User: Here is the target, a pentatricopeptide repeat-containing protein from Sesamum, or possibly one domain of it: MSSPKNLNTAAARILHLLATRCETPSHLHQILAQLLIQNLRSDTTVAHRFITACHSLNLLSSAAFPLYINNLTTPHTFVCNTLLKAFSHSSAPQKSPIIYSYMHRNAISVNNYSFPFVLKALADLKLVKEGTNVPLELVA

Here is the starting nanobody, numbered sequentially along its chain: QVQLVESGGGLVQAGGSLRLSCAASGFTGPILAMAWYRQAPGKEREWVAAIIVRTGYTKYADSVKGRFTISRDNAKNTVYLQMNSLKPEDTAVYYCYVLSRNSYWGQGTQVTVSA

Where do they meet?

Advisor: The binder's three CDR loops and some framework residues cover a largely helical, hydrophobic surface. Target Phe115, Leu119 and Leu122 form one stretch, with target Pro97, Tyr100, Ser101 and His104 on another. All structures here are modelled, and every verdict on binding is a prediction from them, not a measurement.

User: Do the mutations Tyr97→Arg and Ser100→Asp make a better binder than the starting design?

Advisor: No, a far poorer one is predicted. In CDR3, Tyr97 rests on target Leu122, and Ser100 hydrogen-bonds through its backbone to target Ser101. The variant has no reliable pose. Putting a charge against leucine may be costly, though either mutation could be responsible.

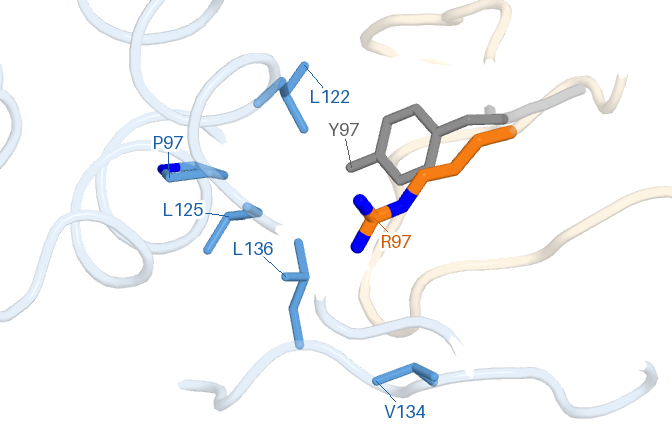
Tyr97→Arg near target Pro97, Leu122 and Leu125, with the old side chain gray, the new one orange and target residues blue. The close-ups each come from a single predicted structure, whose polar contacts are dashed; the description keeps to bonds found in a majority of the models.

User: Could Arg54→Ile, Tyr57→Phe and Asn102→Val cost the binder some grip?

Advisor: Yes, the predicted grip loosens sharply. In CDR2, Arg54 grazes target Val110 and Phe115, while Tyr57 lies on target Phe115, Pro116 and Leu119. CDR3's Asn102 hydrogen-bonds to the backbone of target Leu136. All three replacements remove polar groups, but with no dependable pose, the cause stays open.

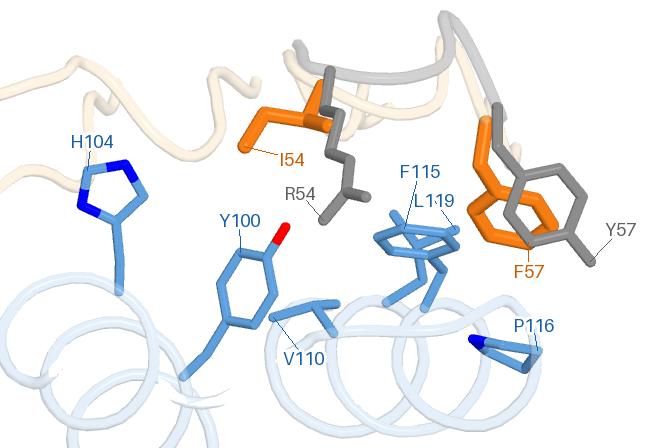
Tyr57→Phe and Arg54→Ile, overlaid on the earlier pose, near target Val110, Phe115, Pro116 and Leu119.

User: Is binding impaired by Ala50→Ser?

Advisor: Yes, severely, in the prediction. Ala50 in CDR2 only brushes target Leu119 and Leu122, yet serine leaves the model unable to place the binder confidently. Its hydroxyl probably sits badly beside two leucines, whose side chains offer no hydrogen bond.

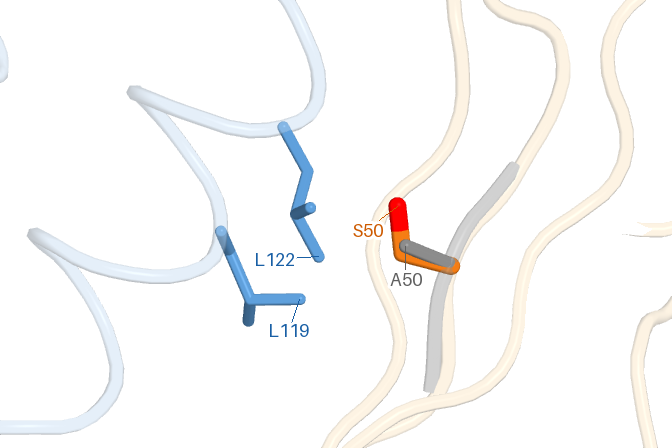
Ala50→Ser, overlaid on the earlier pose, beside target Leu119 and Leu122.

User: I need something at least as good as the running best. Does Ile51→Val with Tyr97→Ser and Ser103→Val clear that bar?

Advisor: No, it is predicted to fall far short, with no trustworthy pose. Ile51 in CDR2 just reaches target Leu119, and Ser103 in CDR3 skims target Val134 and Leu136. Losing the Tyr97 ring from target Leu122 is the likeliest cause, although this round cannot isolate it.

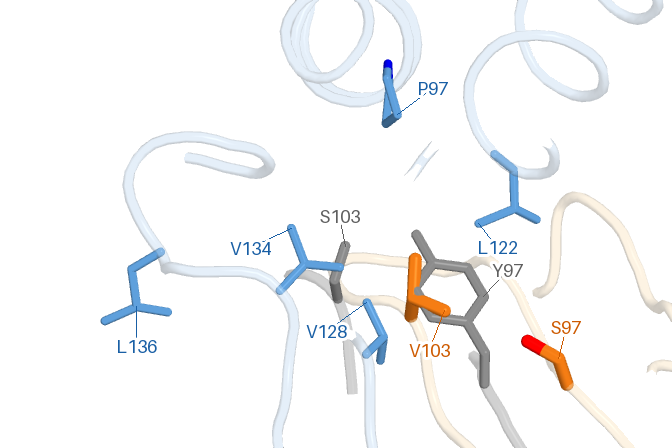
Ser103→Val and Tyr97→Ser near target Leu122, Val134 and Leu136.

User: Is the Thr55→Tyr version a better binder than the running best?

Advisor: Yes, it is predicted to be better, and becomes the running best. Threonine at this CDR2 position touches only target Phe115, whereas tyrosine also reaches target Val110. Binder Tyr57 gains a hydrogen bond to target Asn112 too. The ring plausibly covers this hydrophobic patch more fully.

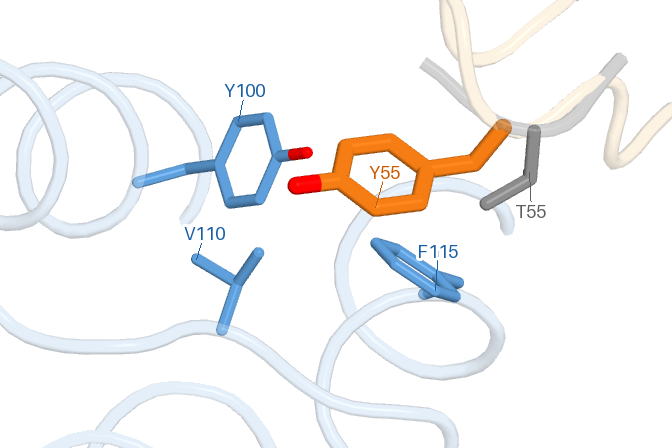
Thr55→Tyr beside target Tyr100, Val110 and Phe115.

User: Could Tyr55→His and Arg101→Tyr loosen the binder's hold?

Advisor: No, the modelled hold tightens, and both are carried forward. His55 keeps target Phe115 but gives up Val110, and binder Tyr97 loses a contact with target Leu125. In CDR3, Arg101 has only glancing contacts, including target Arg105, while Tyr101 settles against target His104 and Arg105. Replacing a like charge with a ring may help, but the two mutations share the credit.

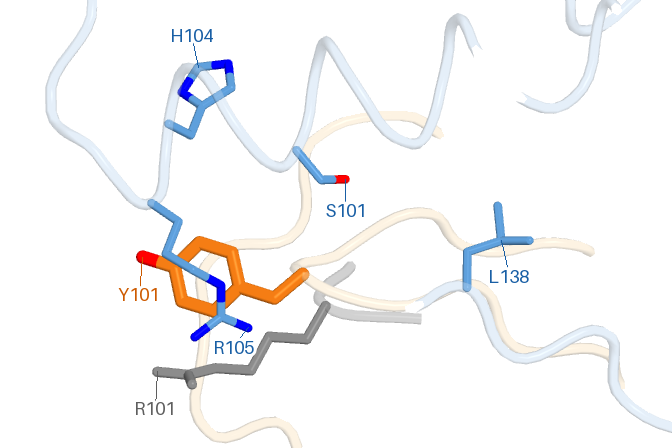
Arg101→Tyr near target Ser101, His104, Arg105 and Leu138.

User: Do Leu32→Val and Tyr57→His impair binding?

Advisor: Yes, predicted binding is weaker. Leu32 in CDR1 spans target Tyr100, Ser101 and His104, and the shorter valine misses Ser101. His57 keeps target Phe115 but lacks the hydrogen bond to target Asn112. Binder Tyr101 also slips off target His104. Both smaller side chains seem to fill their sites less well.

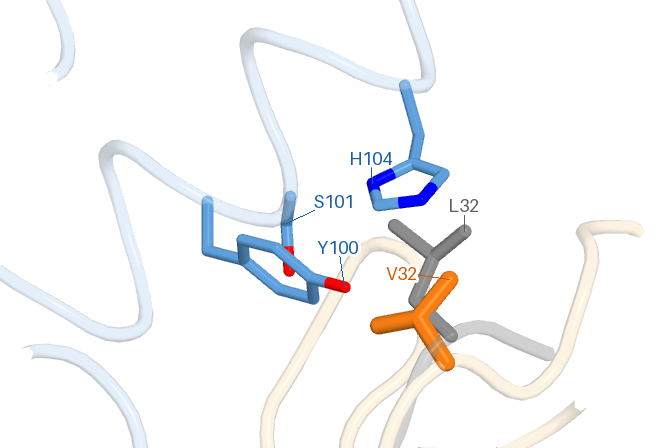
Leu32→Val facing target Tyr100, Ser101 and His104.

User: Does the variant with Leu32→Ile, Ile51→Lys and Tyr57→Trp at least match the running best?

Advisor: Yes, it is predicted to surpass it, so all three stay. Ile32 retains leucine's three partners, and Lys51 still only grazes target Leu119. Trp57 trades the hydrogen bond for broad contact with target Asn112, Phe115, Pro116 and Leu119. The pose shifts, and binder Tyr101 leaves target His104. Tryptophan's large face is a plausible contributor, though it is not isolated here.

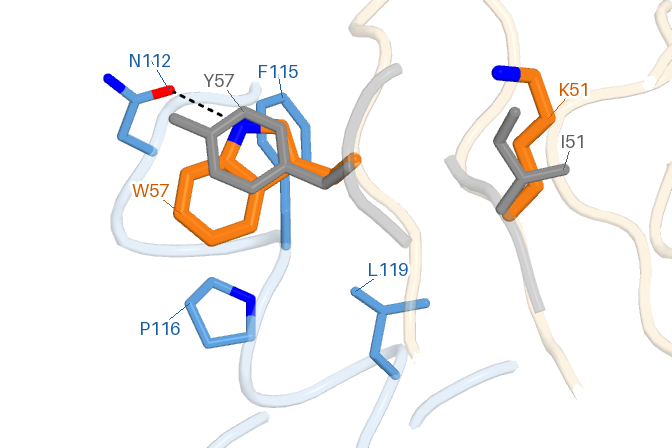
Tyr57→Trp and Ile51→Lys near target Asn112, Phe115, Pro116 and Leu119.

User: Does Trp57→Leu give a better binder?

Advisor: No, a poorer one is expected. Of tryptophan's four partners, leucine keeps only target Leu119. The binder shifts and its Arg54 meets target Val110, without making up the loss. This suggests position 57 needs breadth as well as hydrophobicity.

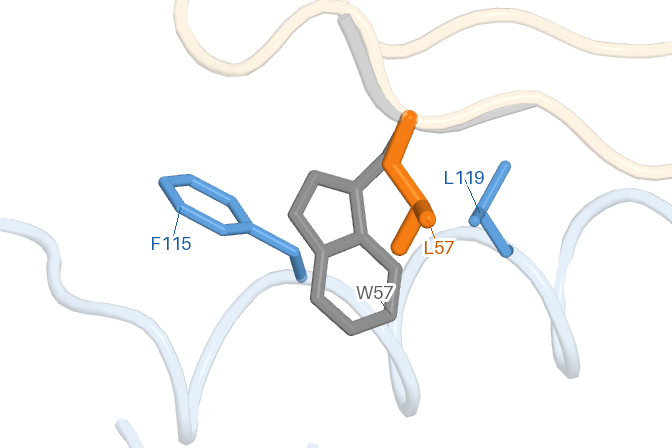
Trp57→Leu, with the old binder overlaid on the new pose, near target Phe115 and Leu119.

User: Could Leu99→Arg and Ser103→Thr cost some grip?

Advisor: Yes, a great deal by prediction, and no credible pose emerges. Leu99 in CDR3 sits on target Pro97, while Ser103 lightly touches target Gly131 and Thr132. Swapping a nonpolar contact for a long, charged side chain looks the more disruptive change, but that is inference.

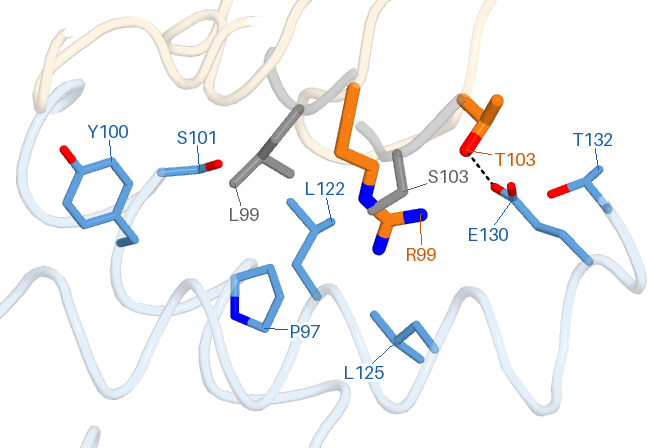
Leu99→Arg and Ser103→Thr near target Pro97, Tyr100, Ser101 and Thr132.

User: Is binding harmed by Lys51→Ile, Ile52→Val and His55→Thr?

Advisor: Yes, heavily, according to the model, which finds no convincing pose. Lys51 is marginal to the interface, but Ile52 nestles among target Phe115, Val118 and Leu119, and His55 also leans on target Phe115. Shrinking both may leave that patch poorly covered.

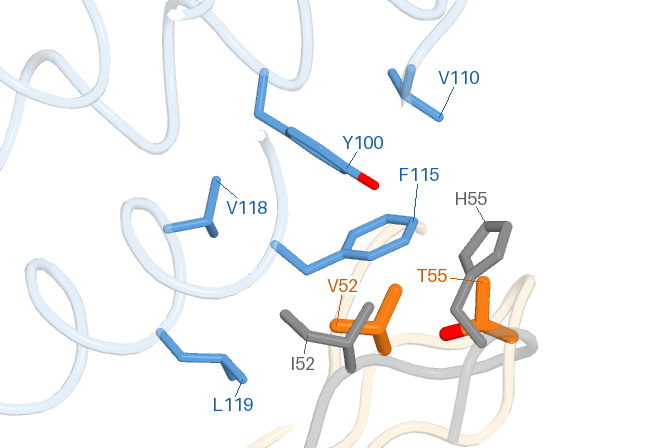
Ile52→Val and His55→Thr near target Phe115, Val118 and Leu119.

User: Does Tyr97→Trp with Tyr101→Ala reach the standard of the running best?

Advisor: No, it is predicted to fall well below it. Trp97 still contacts target Leu122, but the pose moves. Ala101 loses the packing on target Arg105 and instead makes a backbone hydrogen bond to target Ser101. Extra bulk at 97, the missing ring at 101, or both could explain it.

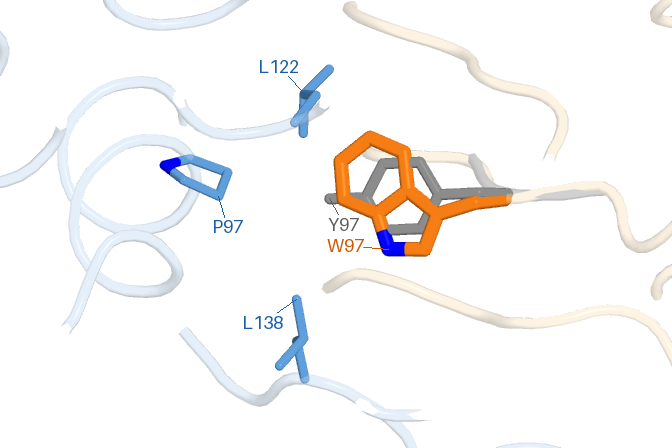
Tyr97→Trp, with the old binder overlaid on the new pose, near target Pro97, Leu122 and Leu138.

User: Is the version with His55→Thr and Tyr101→Arg a better binder?

Advisor: No, the prediction is much poorer, without a reliable pose. These mutations remove the rings lying on target Phe115 and Arg105. Both restore starting residues, so what the original binder tolerates apparently depends on the rest of its sequence.

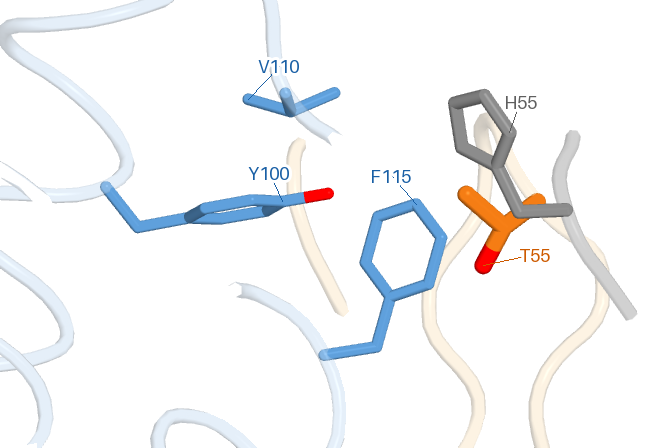
His55→Thr, overlaid on the earlier pose, near target Tyr100, Val110 and Phe115.

User: Could Ala33→Trp, Trp57→Leu and Lys59→Trp weaken the grip?

Advisor: Yes, the computed grip weakens drastically, and the binder's placement becomes uncertain. Ala33 in CDR1 skims target Leu122, and Lys59 in CDR2 lies against target Leu119. Leu57 alone is already predicted to be worse, and two new tryptophans may add crowding.

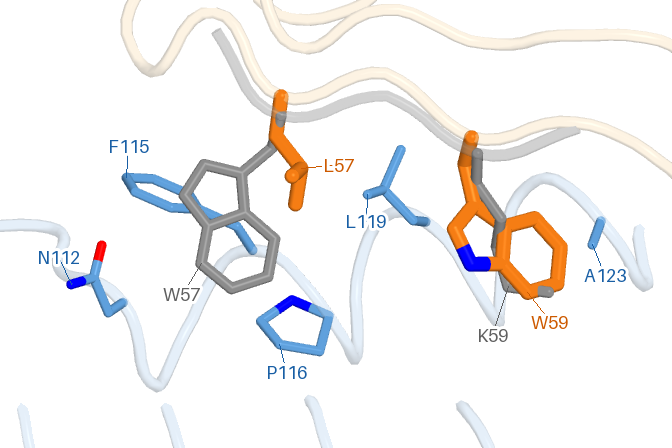
Trp57→Leu and Lys59→Trp, overlaid on the earlier pose, near target Phe115, Pro116, Leu119 and Ala123.

User: Does Tyr97→Thr impair binding?

Advisor: Yes, the predicted loss is large. Tyrosine reaches target Leu122, whereas threonine makes no consistent contact with the target, and the pose shifts. As a single mutation, it shows that this position matters, probably because a short side chain cannot bridge the gap.

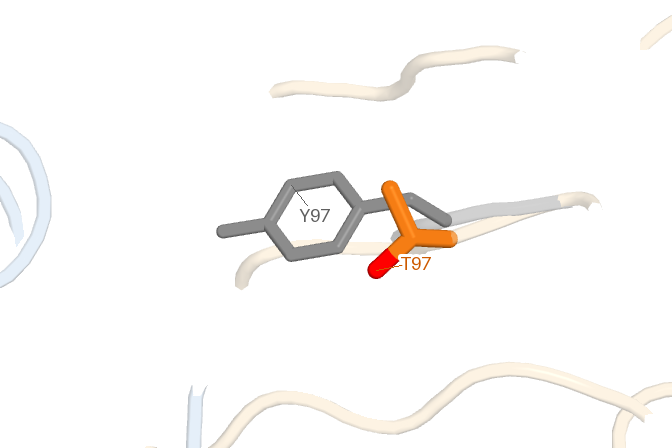
Tyr97→Thr, with the old binder overlaid on the new pose and no target residue close enough to draw.

User: Is the Thr58→Met variant at least as good as the running best?

Advisor: Yes, it roughly matches it in the prediction, but does not replace it. Both side chains at this CDR2 position merely brush target Leu119, so methionine's extra length seems to find little use.

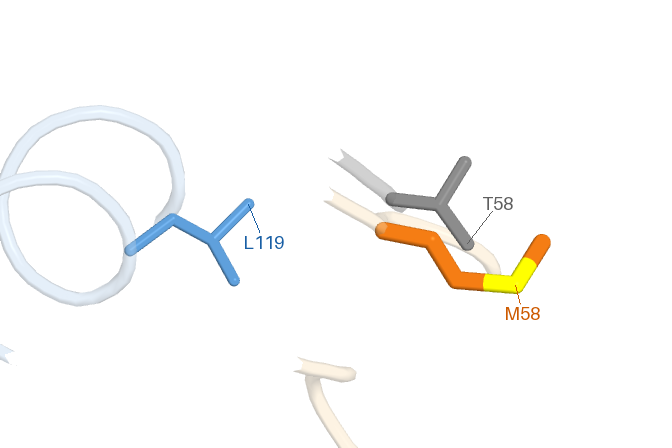
Thr58→Met beside target Leu119.

User: Do Lys51→Ile, His55→Thr and Tyr101→Arg make a better binder?

Advisor: No, a far poorer one is predicted, with no dependable pose. The rings on target Phe115 and Arg105 are gone again, and restoring Ile51 near target Leu119 offers no rescue. Ile32 and Trp57 remain, so they appear insufficient by themselves.

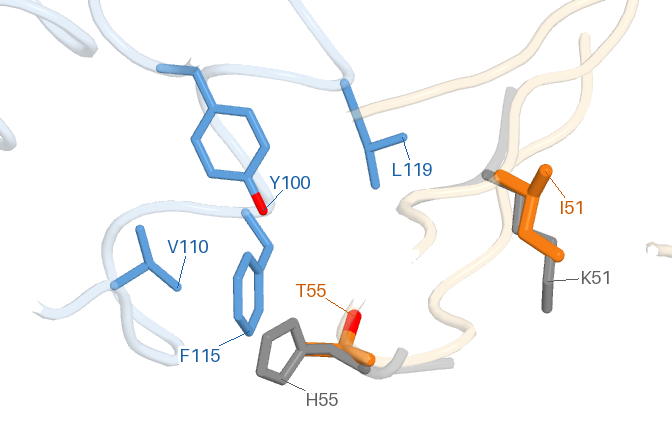
His55→Thr and Lys51→Ile, overlaid on the earlier pose, near target Val110, Phe115 and Leu119.

User: Which design comes out best overall?

Advisor: The one from round eight, carrying Leu32→Ile, Ile51→Lys, Thr55→His, Tyr57→Trp and Arg101→Tyr. It is predicted to bind far better than the start, with a confidently modelled interface. Its sequence is: QVQLVESGGGLVQAGGSLRLSCAASGFTGPIIAMAWYRQAPGKEREWVAAKIVRHGWTKYADSVKGRFTISRDNAKNTVYLQMNSLKPEDTAVYYCYVLSYNSYWGQGTQVTVSA

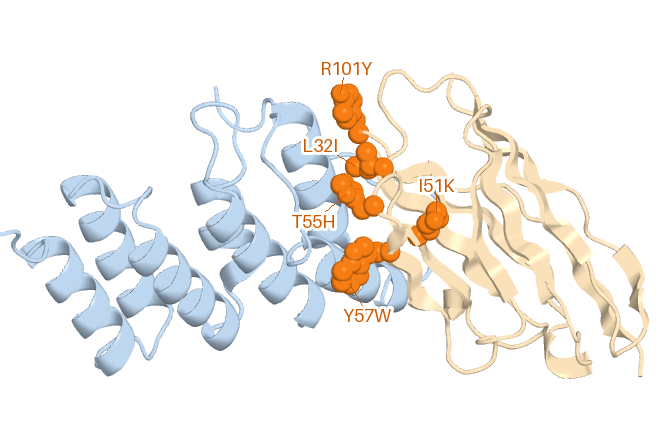
The final complex, with the target pale blue, the binder pale orange and side chains that differ from the start as orange spheres.

User: What does this target want from a binder?

Advisor: The predictions favor broad, mostly nonpolar coverage of target Phe115 through Leu122. In the binder, that means tryptophan at 57, a ring at 55, isoleucine at 52, a small nonpolar alanine at 50 and tyrosine at 97. Binder Lys59 and framework Tyr37 and Trp47 complete this side, with Tyr37 hydrogen-bonding to the backbone of target Leu122.

On the other stretch, they favor binder isoleucine or leucine at 32 against target Tyr100, Ser101 and His104, leucine at 99 on target Pro97, and tyrosine at 101 on target Arg105. Binder Ser100 adds a backbone hydrogen bond. Some of these preferences rest only on combined mutations, and position 58 looks tolerant.

The clearest things to avoid are a hydroxyl at 50 and smaller side chains at 57 or 97. Less certainly, the predictions disfavor new charges at 97, 99 or 100, and giving up the rings at 55 and 101 together.